Side-chain replacements in a minibinder against a CheW-like domain-containing protein

The target is a CheW-like domain-containing protein from Chromatiales.

Target sequence: MQRTEDVFDYLDWINGQVEAHAVGLPRNEDHVRTWQGILFAVDGRRMLVALDEVRAIVTPPRQVALPGAKPWVVGLANLRGELTGVFDLARFWFDNPAPASRHSVVFLAKRAQAASAFLVERSYGIRQVPYGEERPLSESEHHGDLAALPGFHQEVRLNDEWLPVMEFGSLLENDQFHNAVA

Starting binder sequence: PSPPVRLALITLRLLRVAAEVAIEDGVSRDFFEGLIAALRKVARTLAEEAKTDPYVRRKKEEAERLVREIEKLQ

Co-folded model of the target and the binder:
């Protein structure tokens, strides 16, 4: 990814390629309603976030570190002309720092009074997620530990895999997030 | 406080630390400009509730004071 606007163009292009290839194939469930999610990883765990919660996906920028801030506050960066807080989700949820990686990306949240961005391990692109395949994380076989963490409510079944769904809105309103700087 | 004001107050805590770093250690011109813009946005977000909430008013004034302090460095 060369520029921030190119990342959005790339995501649109990927979605178009998937749809173009699918048009030439028989459809198993032509009437299935879907929503668009971004598949990504944090601390080695695959999860989804609704595309409509993400304003942009960018490569991690240069950041100004903030002494005295909580460890999960990576710093502040000027992203697309706006000073933006960058937060390490692996550290916030699991107390494991995100590894330094060429695959790391930052998700800029669409809804934030102050610009906020979330560092994740990597992105795998957009998925069409069926409605009606949801269950609470309290019922999860593999992801029940997330039920107590900010930003998680449910998991969804996609291609025979249960994937937790992360909600930026819930995360940004959480009281623990209010304690970013002691 | 309302959800936007709560988020603005959290943001101010981060921006205050950033201002201290910028004043003590120096940062790029673009970062100073971003910092000023962000602090002004916080002050605007706090403005309505600052009329009736002394705590929010003090925080709005803190944001405005930081803007003036940073502008002196330019």
């Amino acid at each position: 990814m060369q520029r921030t606007e190119d990342v959005f163009d790339y995501l649109d292009w990927i979605n178009g390629q998937v749809e173009a290839h699918a048009v030439g194939l028989p459809r198993n469930e032509d009437h299935v309603r879907t929503w668009q999610g971004i598949l990504f990883a944090v601390d080695g765990r695959r999860m989804l976030v609704a595309l409509d919660e993400v304003r942009a996906i960018v490569t991690p920028p240069r950041q100004v570190a903030l002494p005295g801030a909580k460890p999960w506050v990576v710093g502040l960066a000027n992203l697309r002309g706006e000073l933006t807080g960058v937060f390490d989700l692996a550290r916030f949820w699991f107390d494991n720092p995100a590894p330094a990686s060429r695959h790391s990306v930052v998700f800029l949240a669409k809804r934030a009074q102050a610009a906020s961005a979330f560092l994740v391990e990597r992105s795998y692109g957009i998925r069409q997620v069926p409605y009606g395949e949801e269950r609470p994380l309290s019922e999860s076989e593999h992801h029940g530990d997330l039920a107590a963490l900010p930003g998680f409510h449910q998991e969804v079944r996609l291609n025979d895999e249960w994937l937790p769904v992360m909600e930026f809105g819930s995360l940004l309103e959480n009281d623990q997030f209010h304690n970013a700087v002691a | 406080p309302s959800p936007p004001v709560r988020l603005a107050l959290i943001t101010l805590r981060l921006l205050r630390v950033a201002a201290e770093v910028a004043i003590e250690d120096g940062v790029s011109r673009d970062f100073f400009e971003g910092l000023i813009a962000a602090l002004r946005k916080v002050a605007r977000t706090l403005a309505e509730e600052a009329k009736t909430d002394p705590y929010v008013r003090r925080k709005k004034e803190e944001a405005e004071r930081l803007v003036r302090e940073i502008e002196k460095l330019q």

All complexes described here are computer models, and the binding outcomes drawn from them are predictions rather than measurements.

1. The first candidate carries R13I in helix 1, and the prediction is that it binds more weakly than the starting design. R13 donates a hydrogen bond to the backbone of target H178 and rests against target V181. With I13, the binder cannot be placed reliably on the target. An isoleucine side chain cannot donate that bond, which may explain the loss. The starting design remains the template, the best design so far, from which the next candidate is made.

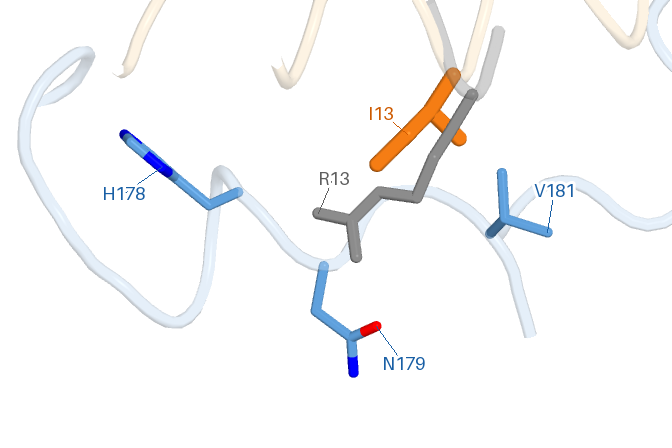
R13I near target H178, N179 and V181, with the old side chain in gray, the new one in orange and target residues in blue. Each close-up shows one of several predicted models, with close polar atoms joined by dashes; some don't hold up in repeat predictions, and the text doesn't count them.

2. The predicted consequence of V27I, in the binder's loop, is a loss in complex formation. V27 only grazes target V64, and the I27 candidate has no dependable modeled position. The contacts do not explain why one added carbon should matter, and V27 stays.

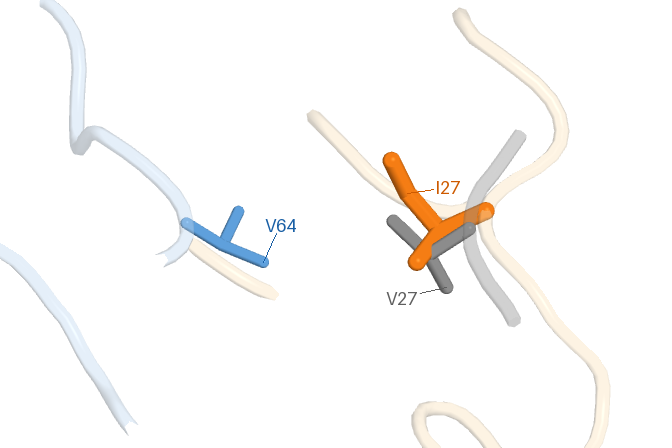
V27I beside target V64.

3. Once I10F is introduced in helix 1, the modeled interaction strengthens greatly. I10 lies against target H178, whereas F10 also reaches target F87, F177 and A180. The larger ring probably fills a hydrophobic, partly aromatic site that isoleucine cannot span. Elsewhere, binder R6 and K41 gain hydrogen bonds to the target backbone at E173 and A112, respectively, and binder L14 trades target V181 for L76, while binder L7 and A38 lose contacts. This candidate becomes the template.

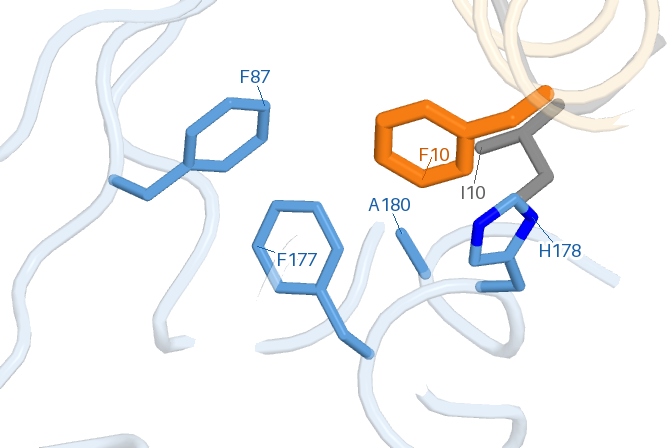
I10F among target F87, F177, H178 and A180.

4. Predicted binding with D30E, in helix 2, roughly holds. D30 scarcely meets target N78, while the longer glutamate forms a hydrogen bond to it. Competition from water and the cost of ordering a flexible side chain may cancel the benefit. The template keeps D30.

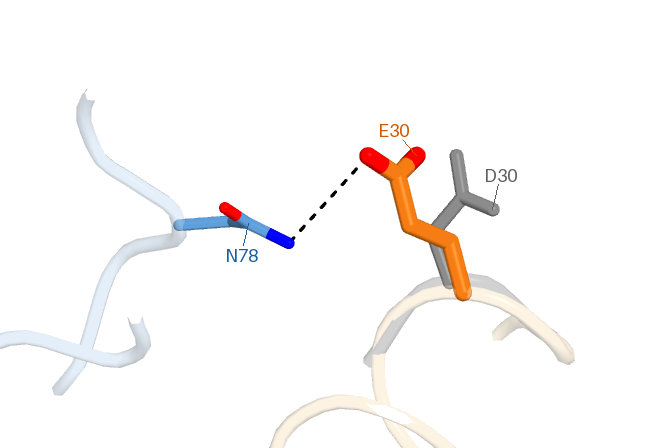
D30E beside target N78.

5. Following V21F in helix 1, computed affinity decreases relative to the template. V21 contacts target P67, and F21 covers both P67 and V64, but binder L14 loses its contact with target L76. The bulky ring may gain its extra surface by disturbing the fit nearby, and it is not retained.

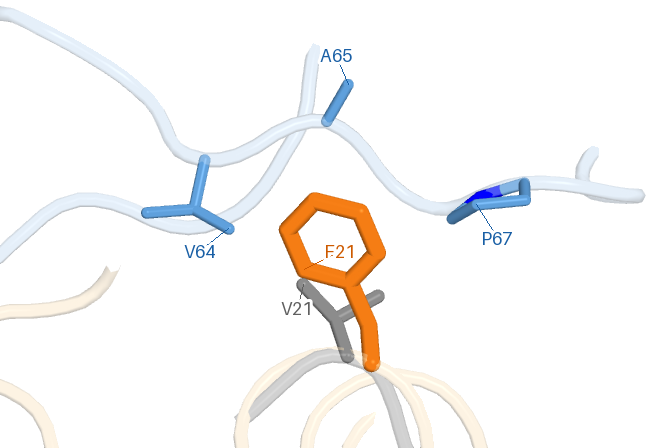
V21F near target V64, A65 and P67.

6. The expectation for L14F, in helix 1, is much weaker binding. L14 nestles among target L66, L76 and F87, whereas the F14 candidate yields no trustworthy arrangement of the complex. Both side chains are hydrophobic, so the likely difficulty is fitting a rigid ring into a space suited to leucine. L14 stays.

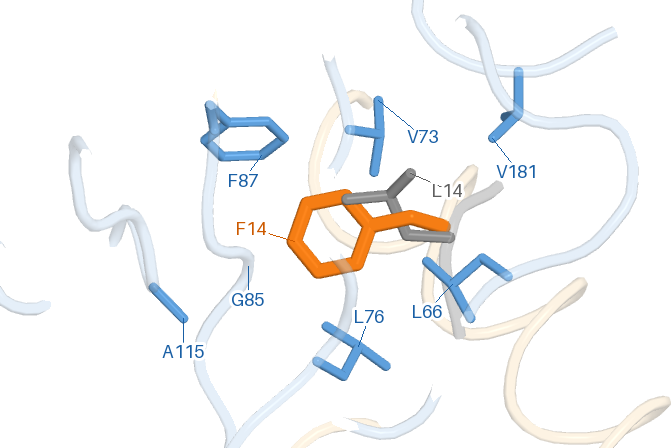
L14F with surrounding target residues, including L66, L76 and F87.

7. For F10D, the modeled effect on complex formation is a large loss. D10 touches target H178 and forms a hydrogen bond to it, but gives up the ring's contacts with target F87, F177 and A180. Binder R6 also loses its bond to target E173, among other shifts. A small, charged side chain appears to be a poor match for this nonpolar site, even with a hydrogen bond. The template keeps F10.

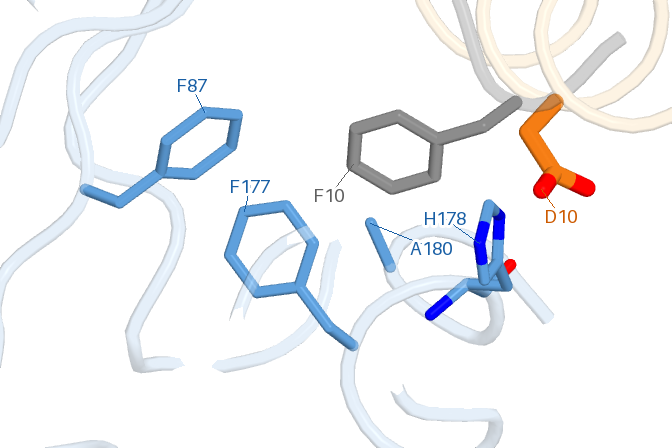
F10D among target F87, F177, H178 and A180.

8. Once T11M is made in helix 1, the predicted interaction strengthens. T11 only brushes target A114, while M11 lies against both A114 and A115, with no contacts gained or lost elsewhere. Long, flexible and nonpolar, methionine plausibly covers an alanine surface beyond the reach of threonine. The template now carries I10F and T11M.

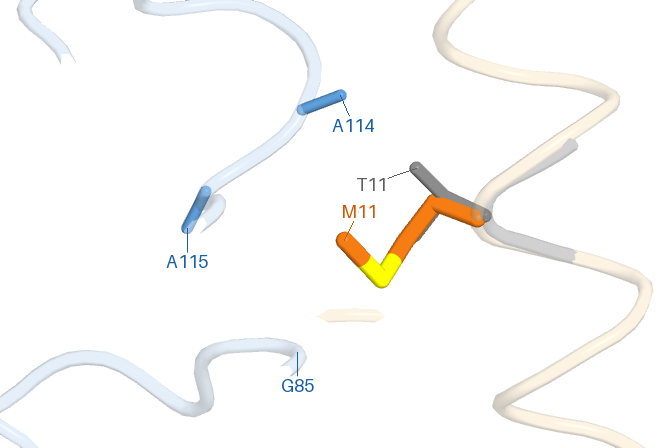
T11M near target G85, A114 and A115.

9. Computed binding with A8L, also in helix 1, worsens. A8 has no consistent partner, and L8 reaches target Q113. Although other contacts appear too, binder R6 loses its hold on target E173 and H178, and binder M11 leaves target A115. The new contacts seem to be worth less than those displaced, and A8 stays.

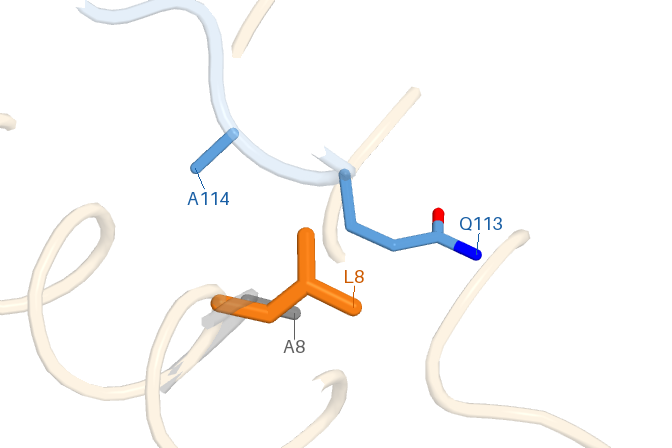
A8L near target Q113 and A114.

10. Following L7M and V17R in helix 1 and K41R in helix 2, predicted affinity stays about level with the template. M7 keeps target A114 and exchanges L172 for Q113 and H178. R17 retains valine's contacts with target L66 and V181, but meets P67 through a backbone hydrogen bond in place of nonpolar contact. R41 preserves the salt bridge to target E82 and loses the bond to A112. The replacements may be individually neutral or may offset one another, and none is carried forward.

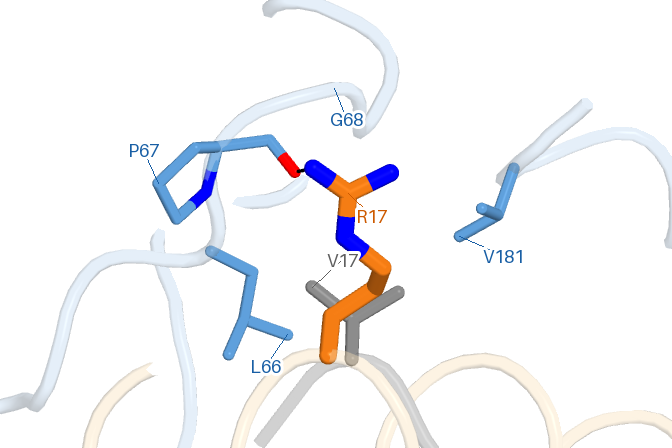
V17R near target L66, P67, G68 and V181.

11. Together, P3I and F10V in helix 1 and F31I in helix 2 are expected to weaken binding greatly. I3 makes fuller contact with target E173 than proline does. However, V10 keeps only target H178 from its site, and I31 keeps target V64 while losing L76 and L83. Shrinking both aromatic side chains probably leaves hydrophobic surface uncovered, though the loss cannot be assigned to any one replacement. The template is unchanged.

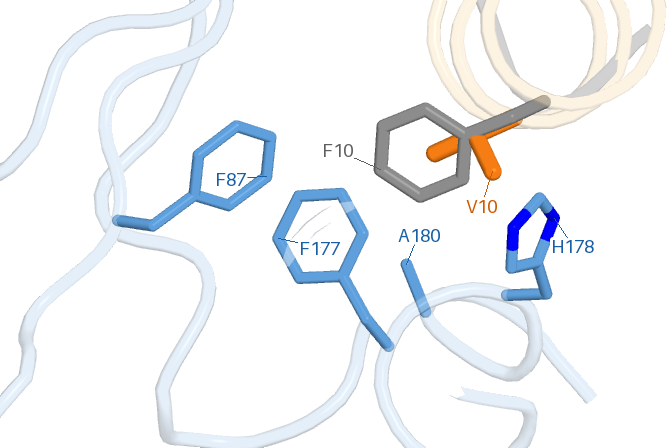
F10V among target F87, F177, H178 and A180.

12. The computed consequence of L7F, R13F and V21L, all in helix 1, is a large loss in complex formation. F7 adds target S116, F177 and H178 to leucine's contacts, while binder F10 loses F177, suggesting that the rings compete for space. F13 touches target V181 but lacks arginine's bonds to the H178 and V181 backbone. L21 merely skims target A65 and P67, where valine sits against P67. The individual effects remain unresolved, and the candidate is set aside.

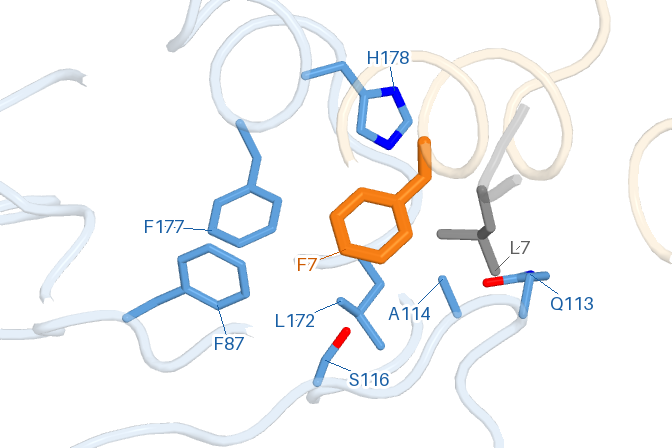
L7F with nearby target residues, including A114, S116, L172, F177 and H178.

13. Once F10W, R13M and K41I are introduced, the modeled interaction weakens sharply. The complex is too uncertain for new contacts to be read. Tryptophan may be too large for the site around target F87 and F177. Methionine cannot donate arginine's hydrogen bonds to the target backbone, and isoleucine cannot form lysine's salt bridge with target E82. Any of these could contribute, and none of the replacements is kept.

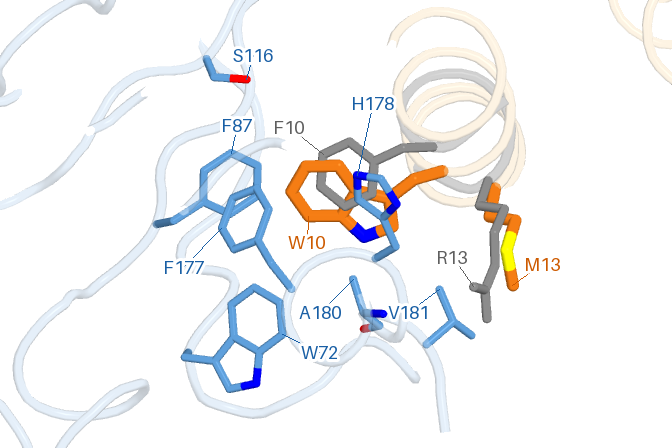
F10W and R13M near target residues including F87, F177, H178 and V181.

14. Predicted binding with L14Y worsens greatly. Leucine's fit against target L66, L76 and F87 gives way to a complex with no well-defined placement. Burying tyrosine's hydroxyl could be costly, but phenylalanine also fares badly here, so ring size and shape offer the simpler explanation. The template keeps L14.

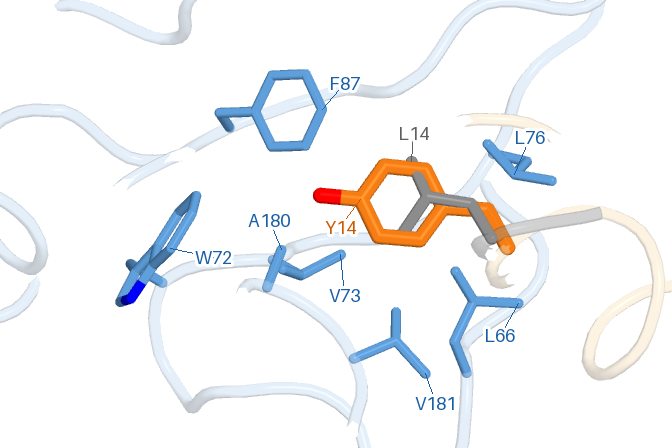
L14Y with surrounding target residues, including L66, V73, L76 and F87.

15. Following L7G, R13Q and A18G in helix 1, computed affinity increases over the template. G7 gives up leucine's packing against target A114 and L172, leaving only faint contact with Q113 and A114. Q13 keeps the hydrogen bonds to the backbone of target H178 and V181 and also bonds to that of A180. G18, like alanine, hardly meets target L66 and L76. Elsewhere, binder F10 gains target A114, while binder K41 loses its bond to target A112. Glutamine's amide may suit the exposed backbone, and glycine may leave more room for F10, but no replacement is tested alone. All three enter the template.

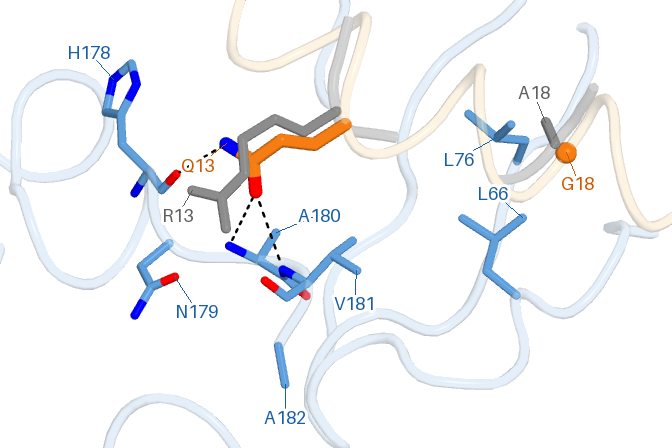
R13Q and A18G near target residues including L66, L76, H178, A180 and V181.

The best design overall is candidate 15, which carries L7G, I10F, T11M, R13Q and A18G. It is predicted to bind far better than the starting design, and its interface is modeled with confidence.

Final binder sequence: PSPPVRGALFMLQLLRVGAEVAIEDGVSRDFFEGLIAALRKVARTLAEEAKTDPYVRRKKEEAERLVREIEKLQ

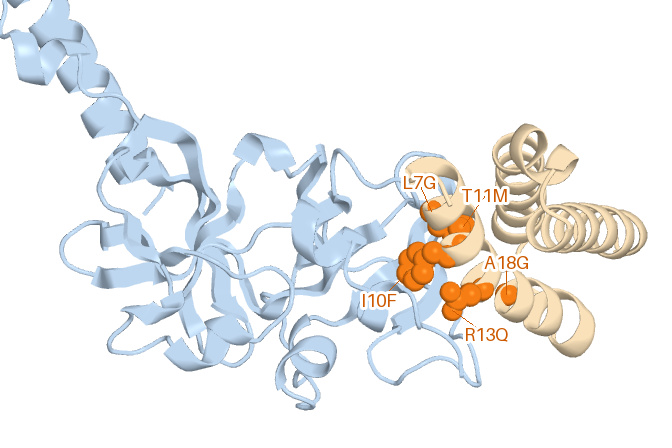
The whole final complex, with the target in pale blue, the binder in pale orange and side chains that differ from the start as orange spheres.

Against this target, the predictions favor a hydrophobic binder face with carefully sized side chains. On helix 1, the clearest preferences are phenylalanine at position 10 against target F87, F177, H178 and A180, methionine at 11 over target A114 and A115, and leucine at 14 among target L66, L76 and F87. Binder V17, V21 and V27 cover the target's V64 to P67 stretch, while binder F31 and L35 on helix 2 meet target L83.

Around this face, the predictions favor a hydrogen-bond donor at binder position 13, glutamine or arginine, for the target backbone from H178 to V181. The final model also pairs binder R6 with target D175, binder K41 with target E82 and binder D30 with target N78, although the separate worth of these pairs is not established.

The predictions disfavor aromatic rings at binder positions 14 and 21, aspartate at 10, isoleucine at 13 or 27, and leucine at 8. Added bulk appears useful where it reaches uncovered target surface while leaving the central contacts in place.